# Fitting a helical minibinder to a DUF4259 protein

A surface that mixes acidic and nonpolar side chains poses a double problem: a binder must cover the nonpolar patches without stripping water from carboxylates and leaving them unpaired. The DUF4259 domain-containing protein from Chlorobiales presents such a site, formed by helices and an N-terminal loop. The starting design is a 71-residue minibinder that meets it with two helices.

Target sequence: MGIWGSDIFENDAAAAAKAIFDDALSEGLSVADATKRVREELDAIAQDESVAAVIHIALAALQLENKSLQPDIKSEVINIIKSGKSLSHWADLGEVNLTQRKQVLSVLGASLSA

Starting binder: PSMEELLHRSGQKAVAFGRALLAYYEDLARENPGDPLAARKLARGQRLLREFEARYEKFKRDFEEELRRRQ

None of these binders has been made or assayed; all structures and outcomes are computed. Each mutant is built on the running best, initially the starting design, and compared with it.

## Phe17 to Trp

Per the model, binding moves downward after Phe17 to Trp. In the binder's first helix, Phe17 lies against target Asp12, Ala13, Ala16 and Ile45. Tryptophan keeps these neighbors and reaches target Leu42, but binder Lys13 loses its backbone hydrogen bond to target Met1, and binder Phe52 leaves target Trp4 and Ala15. The larger ring may gain local contact at the expense of the overall fit.

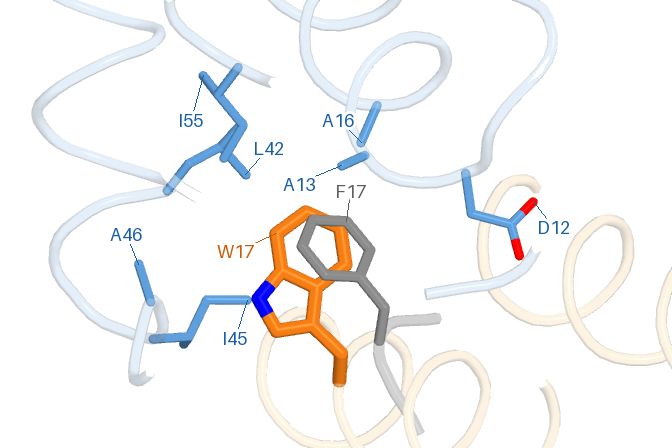
Phe17 to Trp, with the old side chain gray, the new one orange, and target residues including Ala16, Leu42 and Ile45 blue. Dashes in these pictures mark polar contacts in a single prediction; a bond that most other predictions lack is treated as absent in the text.

## Lys13 to Tyr

In terms of predicted binding, Lys13 to Tyr is neither a gain nor a loss. This first-helix lysine contacts target Met1, hydrogen bonds to it through the backbone, and forms a salt bridge with target Asp92. Tyrosine only grazes target Met1 and Gly2, so those interactions appear dispensable.

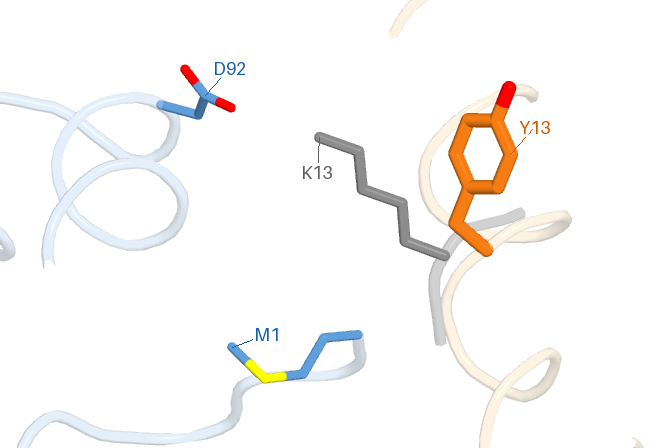
Lys13 to Tyr, with target Met1 and Asp92.

## Phe52 to Gln

Phe52 is changed to Gln, and the computed outcome for binding is no change. From the second helix, phenylalanine covers target Trp4, Asp12 and Ala15, whereas glutamine keeps only Asp12. Binder Arg55 gains a salt bridge to that aspartate, which may offset the lost packing.

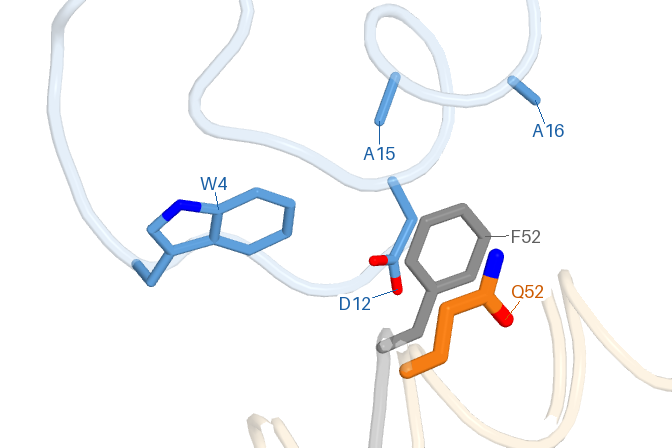
Phe52 to Gln, with target Trp4, Asp12, Ala15 and Ala16.

## Arg19 to Lys

Modelled binding moves neither up nor down after Arg19 to Lys. This first-helix mutation preserves the positive charge, and neither side chain has a lasting contact with the target. Binder Arg44 loses touch with target Ala19 at no evident cost.

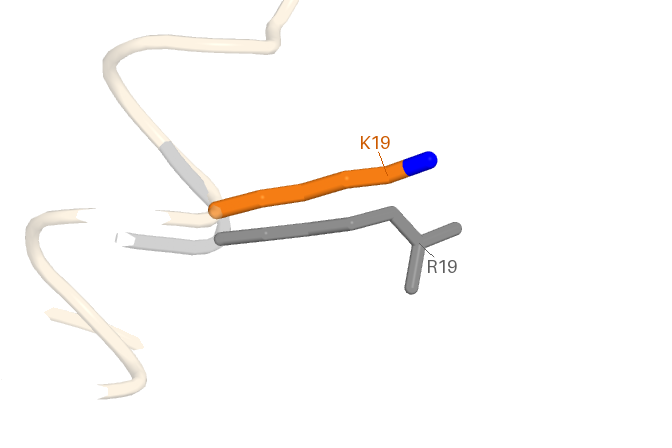
Arg19 to Lys, with no target residue near enough to draw.

## Arg44 to Ala and Arg55 to Glu

For predicted binding, Arg44 to Ala with Arg55 to Glu is a large step backward. Both arginines belong to the second helix. Arg44 stretches over target Ala19 and Ile20 and forms salt bridges with target Asp23 and Glu41, while Arg55 rests on target Trp4.

The mutant cannot be placed reliably on the target, so its contacts are unknown. Removing positive charges and adding a negative one plausibly hurts against an acidic surface, but the mutations' effects cannot be separated.

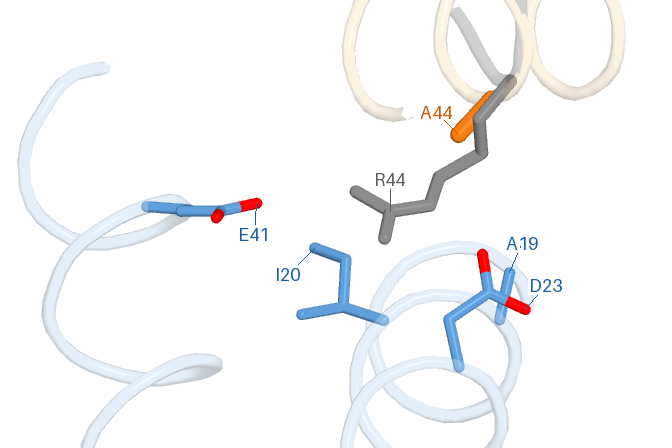
Arg44 to Ala, with the mutant laid onto the earlier design's pose beside target Ala19, Ile20, Asp23 and Glu41.

## Ala14 to Ile and Phe52 to Leu

The binder receives Ala14 to Ile and Phe52 to Leu, and the predicted outcome is a decline in binding. In the first helix, Ala14 only brushes target Met1, Gly2 and Asp12; the bulkier isoleucine presses against target Gly2 and Trp4. Leu52 retains target Trp4 and Asp12 but misses Ala15.

Elsewhere, binder Arg47 pairs with target Asp23, but binder Arg44 approaches the like charge of target Arg37, and some packing on target Ile45 and Ala19 is lost, along with the backbone bond to Met1. Either mutation could be responsible. The starting design remains the running best.

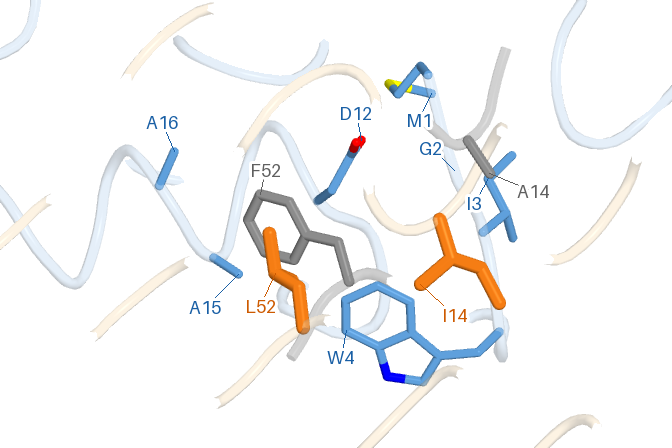
Ala14 to Ile and Phe52 to Leu, with target residues including Gly2, Trp4, Asp12 and Ala15.

## Ala14 to Ser and Leu28 to Ile

Per the model, binding moves upward after Ala14 to Ser with Leu28 to Ile. Ser14 lightly touches target Gly2 and Asp12, and binder position 28 has no consistent target contact before or after. The gains lie earlier in the first helix: Leu6 settles on target Leu93, and Ser10 hydrogen bonds to the backbone of target Ile3, although Lys13 gives up its backbone bond to target Met1.

A small polar side chain may suit the space beside the target's loop and aspartate, but neither mutation is examined alone. Both are carried forward in the new running best.

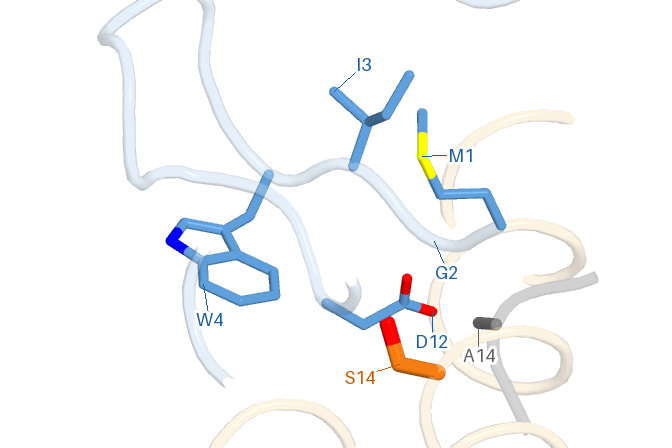
Ala14 to Ser, with target Met1, Gly2, Ile3, Trp4 and Asp12.

## Leu21 to Ile

In terms of computed binding, Leu21 to Ile is a step backward. This first-helix leucine spans target Leu42 and Ile45, whereas isoleucine meets only Ile45; binder Leu6 also leaves target Leu93. The two side chains are isomers, but isoleucine branches nearer the backbone, which suggests that this patch selects for shape as well as hydrophobicity.

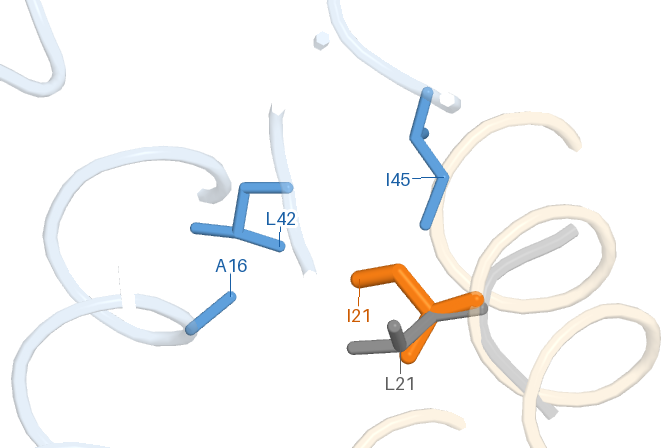
Leu21 to Ile, with target Ala16, Leu42 and Ile45.

## Arg44 to Lys

Arg44 is changed to Lys, and the outcome is a steep decline in predicted binding. Lysine keeps the salt bridge to target Asp23 but loses the one to Glu41, as well as the packing on target Ala19 and Ile20. The binder shifts, and first-helix contacts with target Ile3, Leu42 and Ala44 break. Charge alone seems insufficient: arginine's broad guanidinium group can span separate carboxylates more readily than lysine's compact amino group.

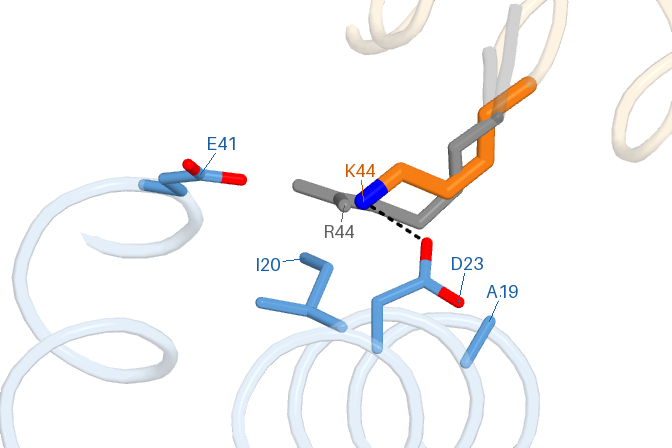
Arg44 to Lys, with target Ala19, Ile20, Asp23 and Glu41.

## Lys13 to Asn and Leu48 to Met

For modelled binding, Lys13 to Asn with Leu48 to Met is a large step backward. Asn13 stays against target Met1 and restores the backbone hydrogen bond. In the second helix, Leu48 covers target Ala16 and Ala19, but methionine keeps only Ala16. A branched leucine may fit this shallow alanine surface better than a flexible methionine, although a cost from Asn13 cannot be excluded.

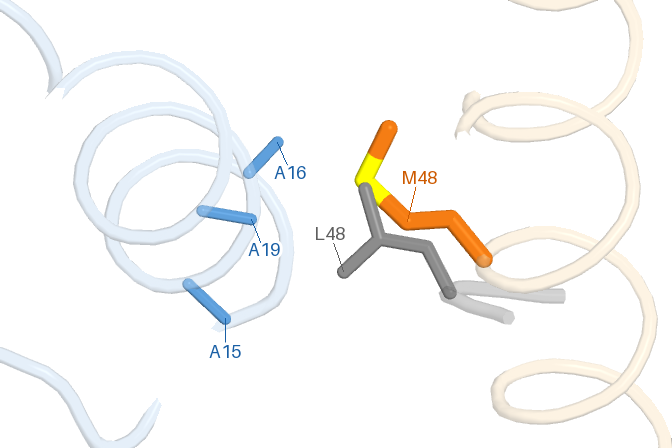
Leu48 to Met, with target Ala15, Ala16 and Ala19.

## Ala20 to Asn

Computed binding moves neither up nor down after Ala20 to Asn. Both side chains merely skim target Ile45 from the first helix, so the added amide can probably remain in water.

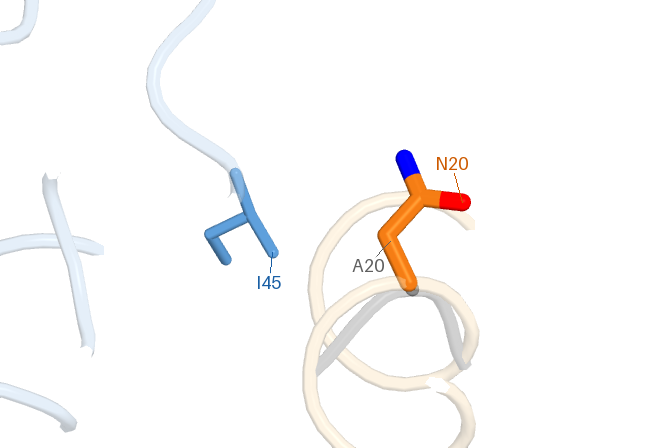
Ala20 to Asn, with target Ile45.

## Tyr25 to Trp

Tyr25 is changed to Trp, and the predicted outcome is a sharp decline in binding. This first-helix tyrosine lies against target Glu41 and hydrogen bonds to it. Tryptophan contacts target Ile20 instead, while binder Tyr24 loses target Glu41 and binder Leu21 loses target Leu42. The bulkier indole apparently cannot put a hydrogen-bond donor where tyrosine puts its hydroxyl.

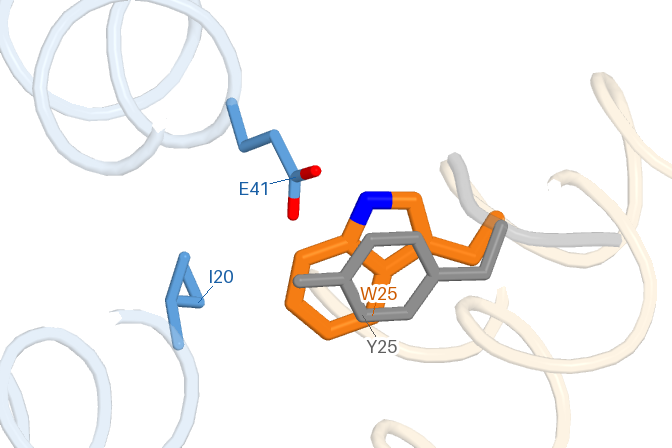
Tyr25 to Trp, with target Ile20 and Glu41.

## Leu37 to Phe

Per the model, binding holds level after Leu37 to Phe. This second-helix leucine scarcely reaches target Glu27 and Arg37, whereas phenylalanine rests on Glu27. Binder Arg40 gains a hydrogen bond to target Ser26, and binder Lys41 loses its packing against target Glu41. These changes may cancel, and the mutation is not kept.

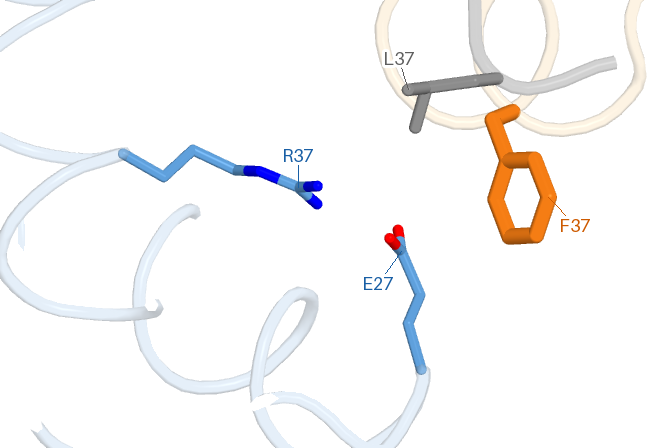
Leu37 to Phe, with target Glu27 and Arg37.

## Arg55 to Gln

In terms of predicted binding, Arg55 to Gln is a step backward. Both side chains touch target Trp4, but glutamine lacks the positive charge that can attract an aromatic face or an acidic surface. That may explain the decline, as may more distant changes: despite some new packing elsewhere, binder Leu21 and Lys41 no longer pack against target Leu42 and Glu41, respectively.

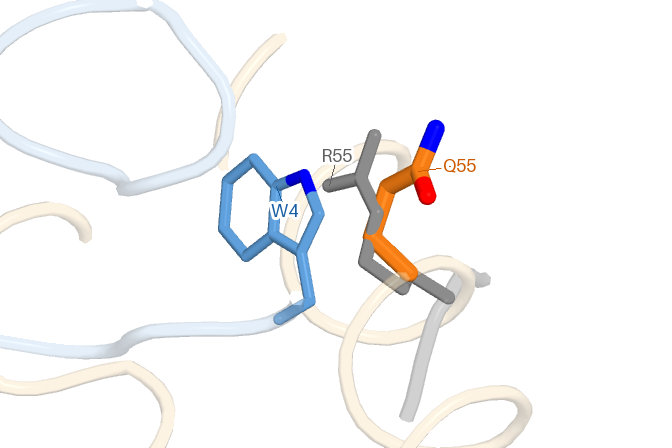
Arg55 to Gln, with target Trp4.

## Leu6 to Gln and Tyr24 to Phe

The first helix receives Leu6 to Gln and Tyr24 to Phe, and computed binding is essentially unchanged. Gln6 retains only faint contact with target Leu93. Phe24 stays on target Glu41 and Ala44 but loses Ile45. Unless the effects offset each other, neither the leucine's packing nor the tyrosine's hydroxyl seems essential. Neither mutation is kept.

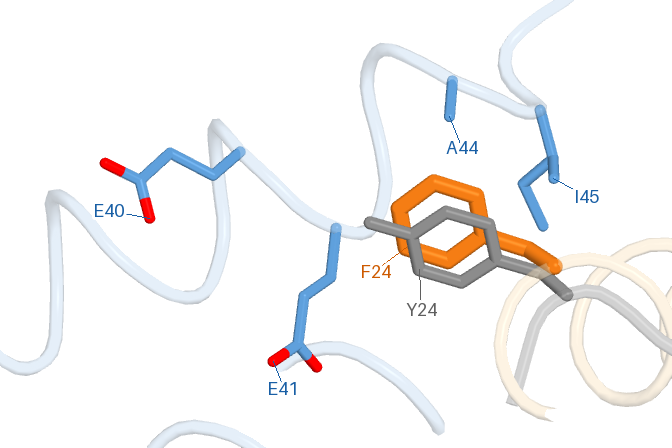
Tyr24 to Phe, with target Glu40, Glu41, Ala44 and Ile45.

## His8 to Tyr

Modelled binding moves upward after His8 to Tyr. Neither side chain at this first-helix position makes lasting contact with the target. Binder Ser14 now sits more closely against target Asp12, but the contacts do not explain how tyrosine helps. This mutant becomes the running best.

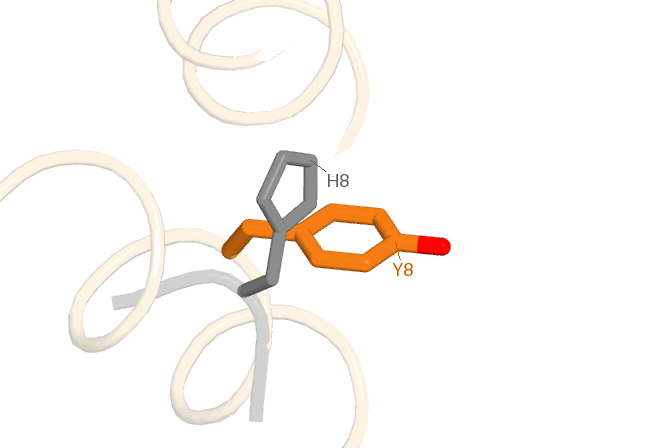
His8 to Tyr, with no target residue near enough to draw.

## Lys41 to His and Arg55 to Tyr

For predicted binding, Lys41 to His with Arg55 to Tyr is a large step backward. In the second helix, Lys41 forms a salt bridge with target Glu41 despite lying near target Arg37. Histidine, usually neutral, offers a hydrogen bond instead. Tyr55 loses contact with target Trp4, and binder Arg44 and Leu48 leave target Ile20 and Ala16, respectively. New first-helix contacts evidently fail to compensate. The loss of positive charge is a plausible cause, though neither mutation can be singled out.

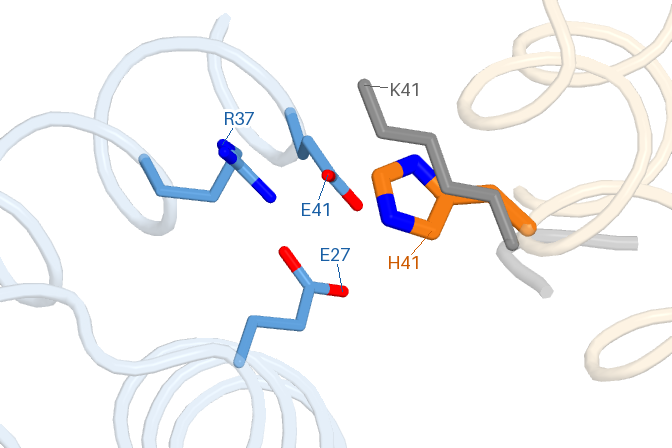
Lys41 to His, with target Glu27, Arg37 and Glu41.

## The resulting design

The best design overall combines His8 to Tyr, Ala14 to Ser and Leu28 to Ile. Its predicted binding is far better than that of the starting design, and its interface is modelled with confidence.

Final binder: PSMEELLYRSGQKSVAFGRALLAYYEDIARENPGDPLAARKLARGQRLLREFEARYEKFKRDFEEELRRRQ

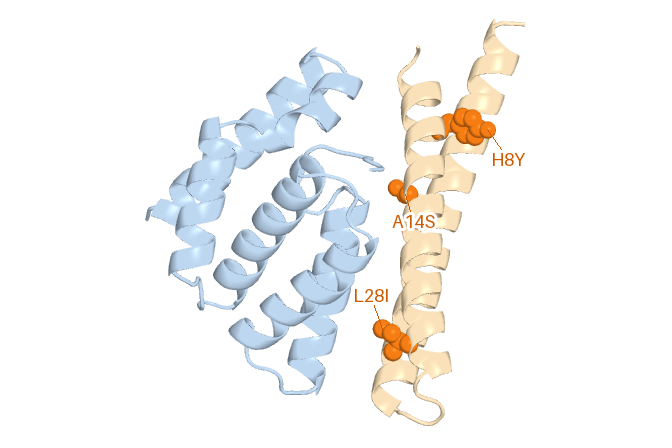
The final complex, with the target pale blue, the binder pale orange and side chains that differ from the start as orange spheres.

## What this target wants from a binder

The predictions favor a closely fitted nonpolar center: binder Phe17, Leu21 and Leu48 over the patch containing target Ala13, Ala16, Ala19 and Ile45. Beside it, they favor well-placed partners for the acids. Binder Arg44 bridges target Asp23 and Glu41, and binder Tyr25 and Lys41 also engage that glutamate. In the final model, binder Arg40 and Arg47 add salt bridges to target Glu27 and Asp23.

At the target's N-terminal loop, the favored design surrounds Trp4 with binder Phe52, Arg55 and Phe59, although position 52 tolerates glutamine. Binder Ser10 and Ser14 supply small hydrogen-bonding groups for the target's Ile3 backbone and Asp12. Binder Tyr8 is also favored, without direct contact.

The predictions argue against tryptophan at binder positions 17 and 25, against removing positive charge from the second helix's contact face, and against assuming that a similar residue will serve: isoleucine at 21 and lysine at 44 preserve the general chemistry, yet both lower predicted binding.